# Fitting an antibody to the helical face of a DUF6900 protein

The surface this antibody covered was mostly helical, with a greasy patch, several acidic side chains, a tryptophan and a short loop at one edge. It belonged to a bacterial DUF6900 domain-containing protein. All structures and binding changes described here were predicted by computer, and none was observed in an experiment.

Target sequence: MTNHITQTQKDQILAQIAKEDLHLETLETRKSDSLDFHDCAVWCIKSALEAAYEAGQQSTTKGDK

Starting antibody Fv: VH: EVQLVQSGAEVKKPGASVKVSCKASGYASISRVYHWVRQAPGQGLEWIGGISPKSGNTKYRQKFQGRVTMTADTSTSTVYMELSSLRSEDTAVYYCARASYDASEEYWFAPLTVWGQGTLVTVSS VL: DVQVTQSPSSLSASVGDRVTITCRSSQSVYEFYGYSMLSWYLHKPGKAPQLLIYEASRRYSGVPDRFSGSGSGTDFTLTISSLQPEDFATYYCMQSDNTSATFGQGTKVEIK

Modelled complex:
């Protein structure tokens, strides 16, 4: 089965959104509280969630399953 | 990782126009503002203007008003800047950059977190 | 128009030095929910600018701890606590509001 976006592509998009909007280096745990816990403003969180929702819509348009 | 990829260098004569493209690789955000910034030789960074692809709204620095047009093609994830009536002082490296949060009109000038590689535009007779 | 002036325009320093760069705006910098919309960028020839500090004092992802920002109103400061070889570059502050953005003229940090 093939689709227009792979899991790897999805992970890259989510990481980019987190980097741009939440200013996070990675969404992977680095197994350290100082590296894994972050203060994020609610407007940044909202922006990241809306971007992820929009990216999900784009991945399912024309040609998707 | 994610990049803004700009069109190649251009050489123009005074009085001509140039159109520089900036294509988002990976996630193409239509809800964030894309900005254009230039650096002339020996000079600092200068903001030119920006565009919200979702609304099509633009904001330009007054000194460029009337000479600059910014457009977006959301189907190709590309924004454009066209500068007309070129002069020798328009010789510069032109960068596109993307703001970090959504492009609601209150957030237009969030930090510029993603930058293109730059496009050299040379204006010479 | 908002005018933004950096001091100094250039400086020479050695590795390990503490470097302080100031940014002064002709008008109070716009605040979004109490956060000053002032950012700092590093720029090396042939490279794209890089974001260092946003909202006056917050380090962007991956920026080393030696970089810090402070200030409010019209006066802002970027501090490099112990200069490293990779820090020789030109630094720009940028103030913005909901209509325009203005860069400072830049501060070139050179090796002594």
């Amino acid at each position: 089965m093939t689709n227009h976006i792979t899991q790897t592509q999805k992970d890259q998009i989510l990481a980019q959104i987190a980097k741009e909007d939440l200013h996070l280096e990675t969404l992977e745990t680095r197994k350290s509280d100082s590296l894994d816990f972050h203060d994020c403003a609610v407007w940044c969180i909202k922006s990241a969630l809306e971007a992820a929702y929009e990216a999900g819509q784009q991945s399912t348009t024309k040609g998707d399953k | 990782e994610v990049q803004l990829v700009q069109s190649g260098a251009e050489v123009k004569k005074p009085g001509a126009s140039v159109k520089v493209s900036c294509k988002a690789s990976g996630y193409a955000s239509i809800s964030r503002v894309y900005h254009w910034v230039r650096q002339a030789p020996g000079q600092g960074l200068e903001w030119i203007g920006g565009i919200s692809p979702k609304s099509g709204n633009t904001k330009y620095r007054q000194k460029f008003q009337g000479r600059v047009t910014m457009t977006a093609d959301t189907s190709t994830s590309t924004v454009y800047m066209e500068l007309s009536s070129l002069r020798s002082e328009d010789t510069a490296v032109y960068y596109c950059a993307r703001a970090s949060y959504d492009a609601s009109e209150e957030y237009w000038f969030a930090p510029l977190t993603v930058w293109g590689q730059g496009t050299l535009v040379t204006v010479s007779s | 128009d908002v005018q933004v002036t950096q001091s100094p325009s250039s400086l020479s320093a050695s590795v390990g030095d503490r470097v302080t760069i100031t940014c002064r705006s002709s008008q109070s910098v716009y605040e979004f929910y109490g956060y000053s919309m002032l950012s700092w960028y590093l720029h090396k020839p042939g490279k794209a600018p890089q974001l260092l500090i946003y909202e006056a004092s917050r380090r962007y992802s991956g920026v080393p701890d030696r970089f810090s920002g402070s200030g409010s109103g019209t006066d802002f400061t970027l501090t490099i606590s112990s200069l490293q070889p990779e820090d020789f570059a030109t630094y720009y502050c940028m103030q913005s509001d909901n209509t325009s953005a203005t860069f400072g003229q830049g501060t070139k940090v050179e090796i002594k």

Numbering runs sequentially along each chain, without an antibody numbering scheme. Antibody residues are marked heavy or light, and all others are the target's. In each round, a script mutated the best design so far, called the reference.

## The heavy-chain loops

Round 1 introduced heavy Y27→L/S100→H. The variant was predicted to bind less tightly than the reference, here the starting design. Heavy Y27, in CDR-H1, had rested against I13, I17, A51 and A55, and heavy S100, in CDR-H3, against E20. Leucine may have covered the greasy patch poorly, or histidine may have crowded E20, but the variant could not be placed reliably enough to tell.

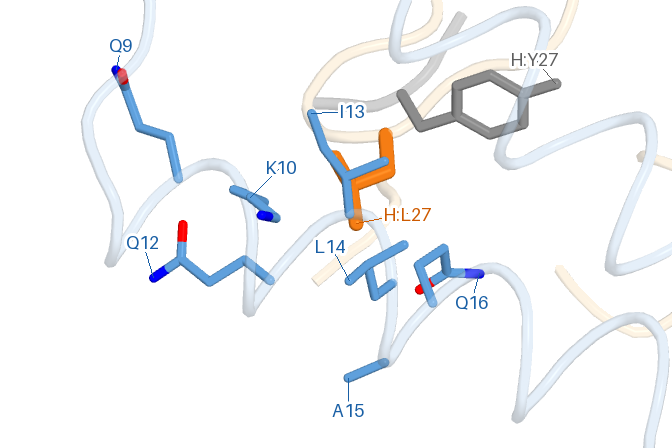
Heavy Y27→L, overlaid on the earlier design's pose near target Q12, I13 and Q16, with the old side chain gray, the new one orange and target residues blue. The close-ups each come from a single predicted structure, whose polar contacts are dashed; the text counts only contacts that most of the models share.

Round 2 tried heavy I30→K/S100→R. Carrying these mutations, the antibody was impaired in predicted binding. Heavy I30 had only grazed E54, while heavy S100 lay against E20. Positive charges might seem natural partners for those glutamates, yet no dependable binding arrangement emerged.

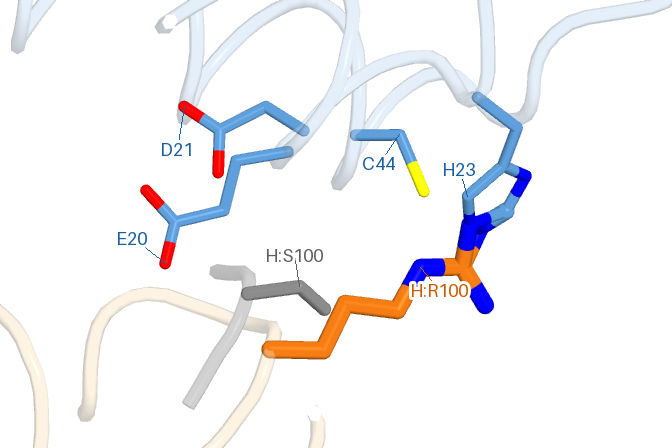
Heavy S100→R near target E20, D21, H23 and C44.

Round 3 made heavy A99→Q/Y101→H. The modelled interface was likely better than the reference's, and both mutations were kept. Heavy Y101 had leaned on W43 and C44. Histidine kept C44 and settled against D21, forming hydrogen bonds that involved both its own backbone and the target's. Its smaller, polar ring plausibly suited this acidic spot. Heavy Q99 just reached E20, where alanine had made no lasting contact, so it may have contributed too.

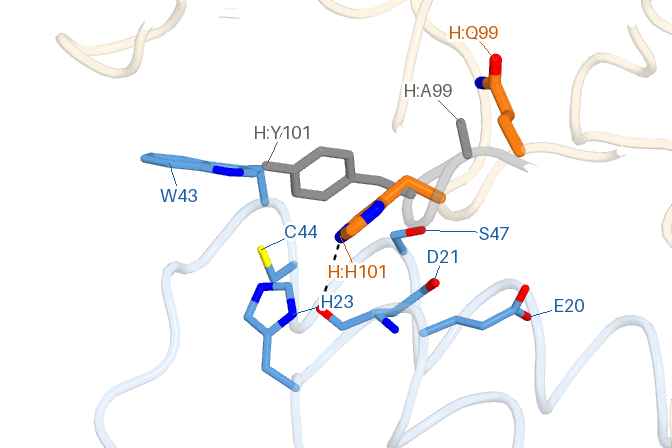
Heavy A99→Q/Y101→H with target E20, D21, W43 and C44.

## Around H23 and S47

Round 4 tested light Y54→Q, a framework mutation. Taken alone, it was expected to tighten binding, and the variant became the reference. Tyrosine had pressed against H23 and hydrogen-bonded to it, whereas glutamine hardly reached it. Light R58 now met H23 instead, so removing the ring may have let a neighbour fit better against the target loop.

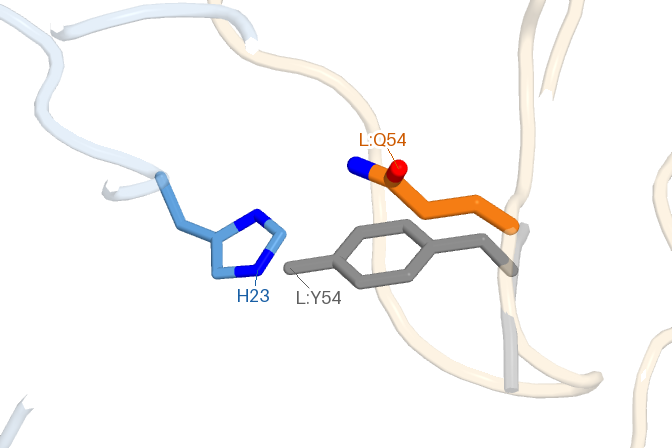
Light Y54→Q beside target H23.

Round 5 combined heavy D102→I with light A101→R. With this pair, predicted binding improved, and both were carried forward. Heavy D102 had held a negative charge close to E50. Isoleucine removed that charge, preserved the backbone hydrogen bond to S47 and nestled against S47 and A51. Elsewhere, heavy S31 gained a backbone hydrogen bond to E54, and heavy R32 lost a salt bridge to E20.

Trading repulsion for packing was the likeliest explanation. Light position 101 had no stable target contact before or after, though its effect was not separated out.

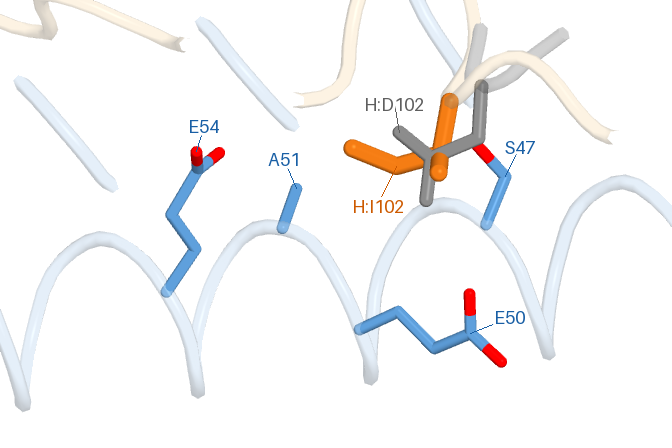
Heavy D102→I with target S47, E50, A51 and E54.

## Around D21, E54 and W43

Round 6 brought heavy R32→I/Q99→T. The computed interface was far worse than the reference's. Heavy R32 had formed a salt bridge with D21, and isoleucine offered no lasting contact in its place. Heavy T99 skimmed E20 much as glutamine had, while heavy Y27 let go of E54 and A55. The missing charge pair was the main suspect, although the two mutations came together.

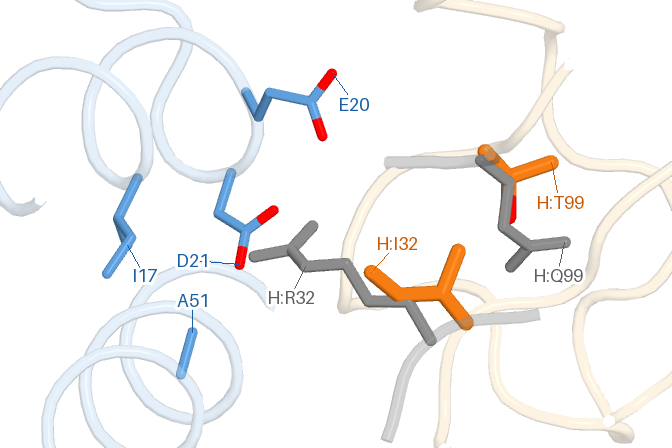
Heavy R32→I/Q99→T near target I17, E20, D21 and A51.

Round 7 made light N98→Y in CDR-L3. The variant was predicted to bind about as tightly as the reference, which stayed in place. Neither side chain engaged the target consistently, so the added ring apparently had nothing to grip.

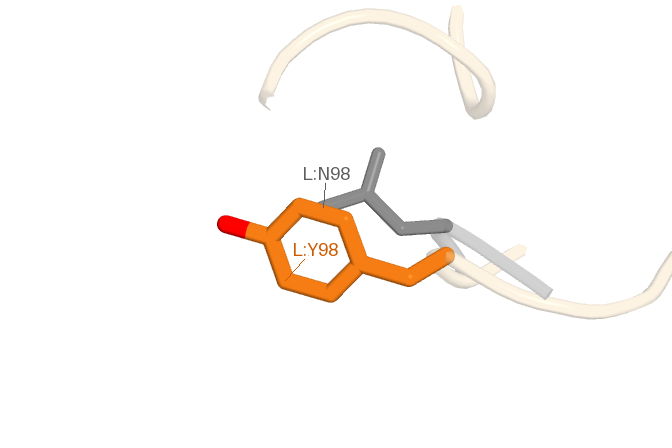
Light N98→Y, with no target residue close enough to draw.

Round 8 introduced heavy S29→P/I102→P. Carrying both prolines, the antibody was severely impaired in modelled binding. Heavy S29 had hydrogen-bonded to E54, but proline only brushed E54 and Q58. Heavy P102 still touched S47 but lost the backbone hydrogen bond to it, along with the A51 contact. Heavy Y27 also exchanged E54 for Q16 and E20. Proline lacks an amide hydrogen and restricts the backbone, so it could have disturbed either loop.

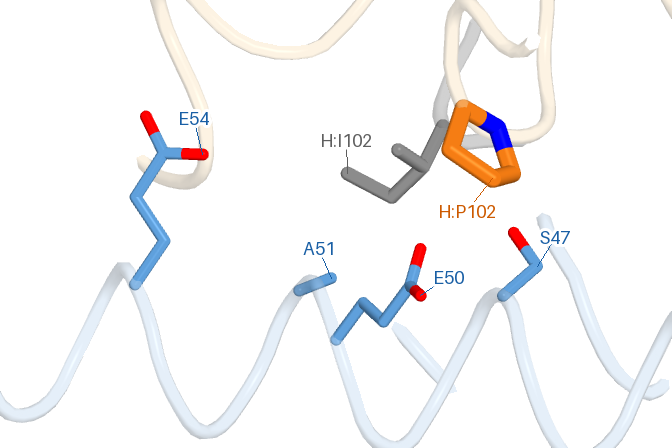
Heavy I102→P with target S47, E50, A51 and E54.

Round 9 tried light F32→Y in CDR-L1. The predicted interface was roughly equal to the reference's, and the mutation was not kept. Both rings lay against W43, suggesting that the extra hydroxyl added little to an aromatic contact.

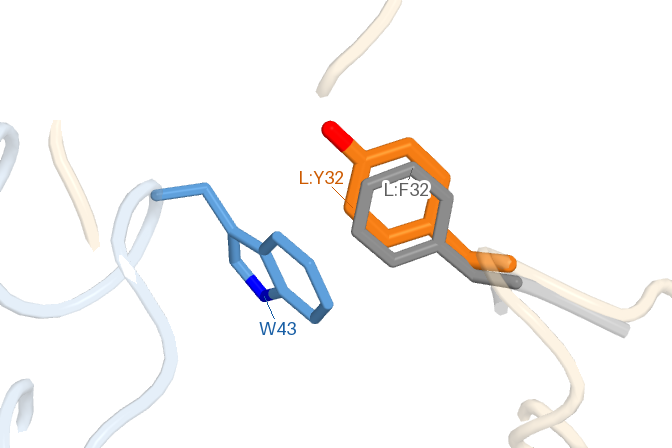
Light F32→Y beside target W43.

## The K19 and E20 side

Round 10 paired heavy S100→H with light Y60→D. This variant was expected to bind far less tightly than the reference. Heavy S100 had touched E20, and light Y60, in CDR-L2, had rested on K19. No trustworthy placement was found, leaving the new contacts unknown. Every variant that enlarged heavy S100 shared this problem, hinting at limited room, but each also carried another mutation.

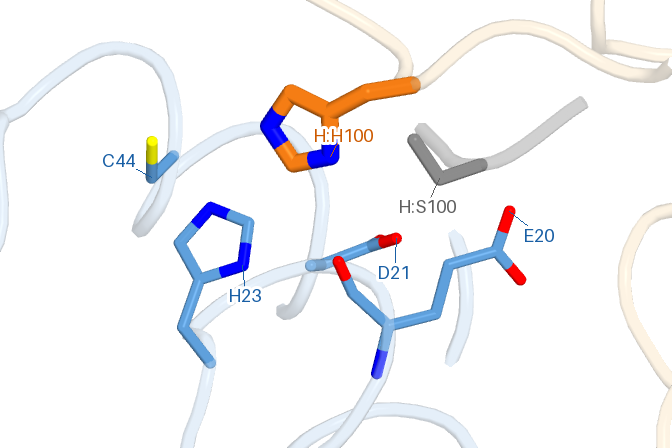
Heavy S100→H near target E20, D21, H23 and C44.

Round 11 tested light S61→T. With threonine, predicted binding was essentially unchanged, and the reference stood. The new residue kept serine's contacts with K19 and E25 and added a hydrogen bond to the K19 backbone. Such a bond may gain little when it merely replaces one to water.

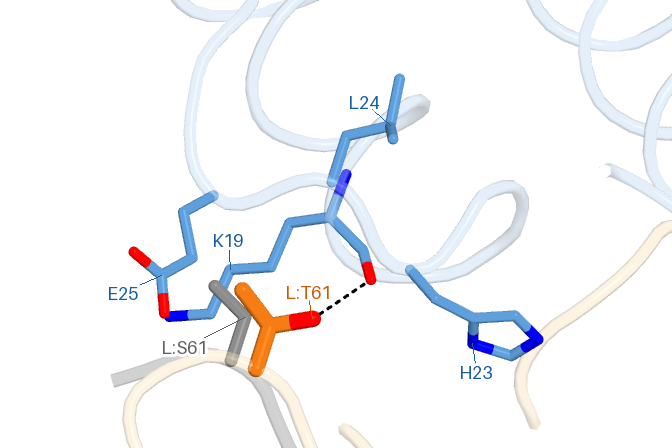
Light S61→T with target K19, H23, L24 and E25.

Round 12 combined heavy T113→N with light S61→Y. The modelled interface was likely worse than the reference's. Heavy N113 retained threonine's hydrogen bond to E20 but not its close packing, and light Y61 held K19 but lost E25. Heavy S100 also came away from E20, and heavy H101 lost its backbone hydrogen bond to D21. These losses seemed to outweigh a restored salt bridge between heavy R32 and E20.

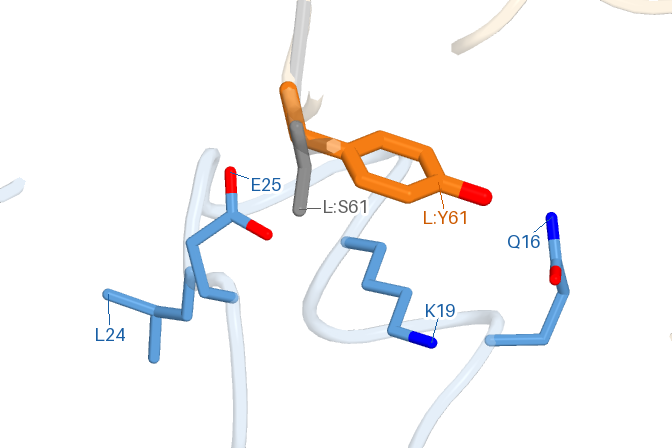
Light S61→Y with target Q16, K19, L24 and E25.

## Along the helix from C44 to Q58

Round 13 made heavy H101→L/I102→R. Carrying these, the antibody had weaker predicted binding than the reference. Leucine stayed against D21 and C44 but lacked histidine's hydrogen bond to the D21 backbone and its contact with S47. Arginine gained a salt bridge with E50, but gave up A51 and approached the positive K46. That repulsion, or the lost contacts, may have cost more than the bridge returned.

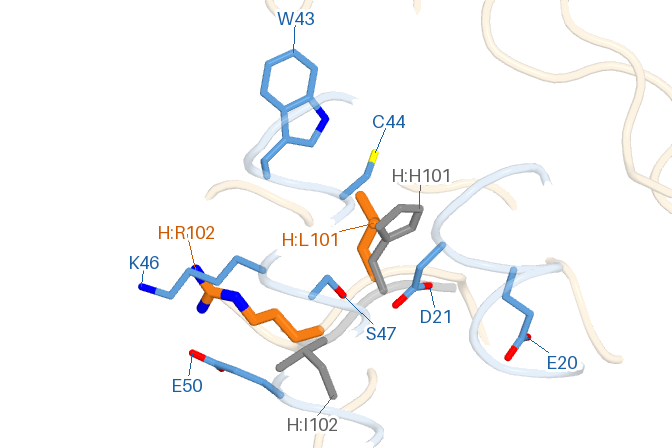
Heavy H101→L/I102→R with target D21, C44, K46, S47 and E50.

Round 14 tried heavy A28→L/S31→Y. The variant was predicted to hold the target less tightly than the reference. Heavy A28 had made a backbone hydrogen bond to Q58, and heavy S31 had bonded to E54 through both backbone and side chain. Leucine merely grazed E54, and tyrosine lay against it without those bonds. Heavy V2 also lost Q16 and heavy Y27 lost I17, suggesting that the added bulk displaced the loop.

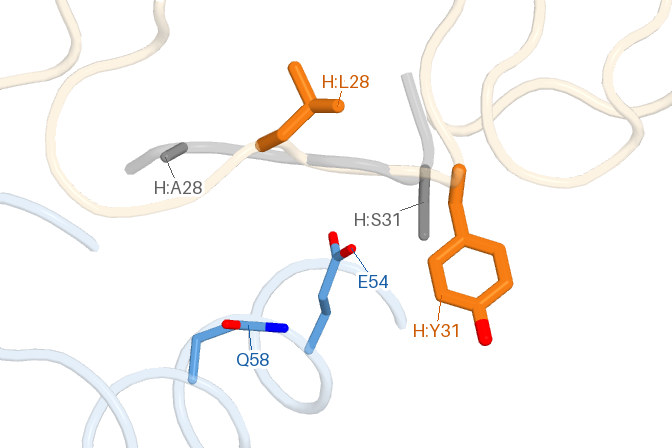
Heavy A28→L/S31→Y beside target E54 and Q58.

Round 15 restored two starting residues with heavy H101→Y/I102→D. The computed interface was far worse than the reference's. Tyrosine returned to W43 and lost the bond to the D21 backbone. Aspartate kept its backbone bond to S47 without isoleucine's packing, and CDR-H1 lost bonds to E54 and Q58. The reversal supported heavy H101 and I102 as a pair, without dividing the credit between them.

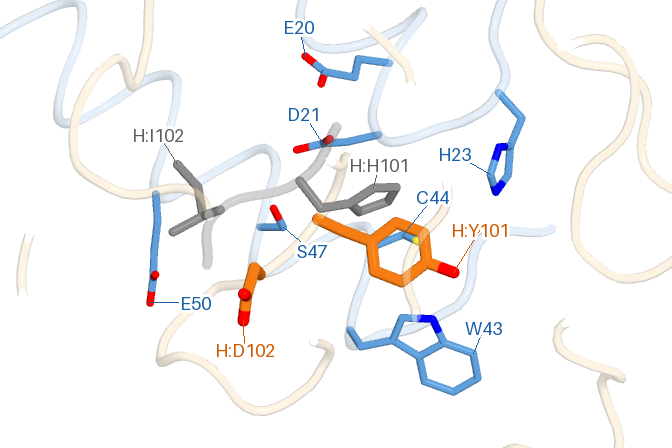
Heavy H101→Y/I102→D with target D21, W43, C44, S47 and E50.

## The whole interface

The best design came from round 5 and carried heavy A99→Q/Y101→H/D102→I and light Y54→Q/A101→R. It was predicted to bind far better than the start, with moderate confidence in the modelled interface.

Final antibody Fv: VH: EVQLVQSGAEVKKPGASVKVSCKASGYASISRVYHWVRQAPGQGLEWIGGISPKSGNTKYRQKFQGRVTMTADTSTSTVYMELSSLRSEDTAVYYCARQSHIASEEYWFAPLTVWGQGTLVTVSS VL: DVQVTQSPSSLSASVGDRVTITCRSSQSVYEFYGYSMLSWYLHKPGKAPQLLIQEASRRYSGVPDRFSGSGSGTDFTLTISSLQPEDFATYYCMQSDNTSRTFGQGTKVEIK

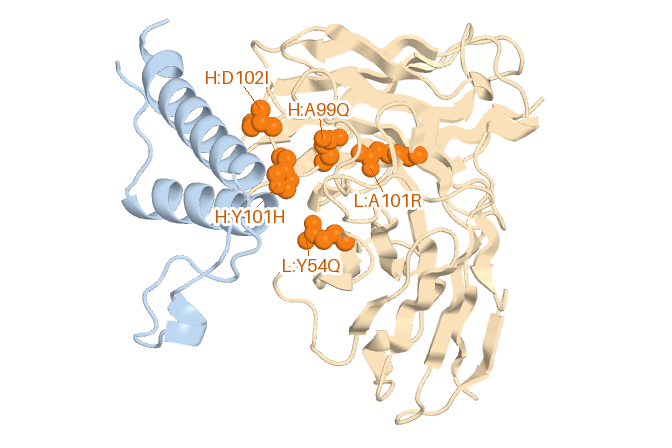
The final complex, with the target pale blue, the antibody pale orange and side chains that differ from the start as orange spheres.

The predictions favored an interface carried mainly by the heavy chain. Heavy Y27 spread an aromatic ring over the greasy patch, while the small heavy A28, S29 and S31 hydrogen-bonded to Q58 or E54. Heavy R32 and R98 supplied positive partners for D21 and E20, respectively, with compact heavy S100 and T113 also against E20. In CDR-H3, the preferred pair was a polar histidine at heavy 101, facing D21, and an uncharged, hydrophobic isoleucine at heavy 102, facing S47 and A51.

On the light chain, the favored design set aromatic rings against W43 and K19 and had glutamine at light 54, and conservative swaps at light 32 and 61 were tolerated. The warnings all came from paired mutations, so each is tentative. The predictions favored avoiding bulk at heavy 100 and the small CDR-H1 positions, prolines in the contacting heavy loops, loss of heavy R32, and either charge at heavy 102.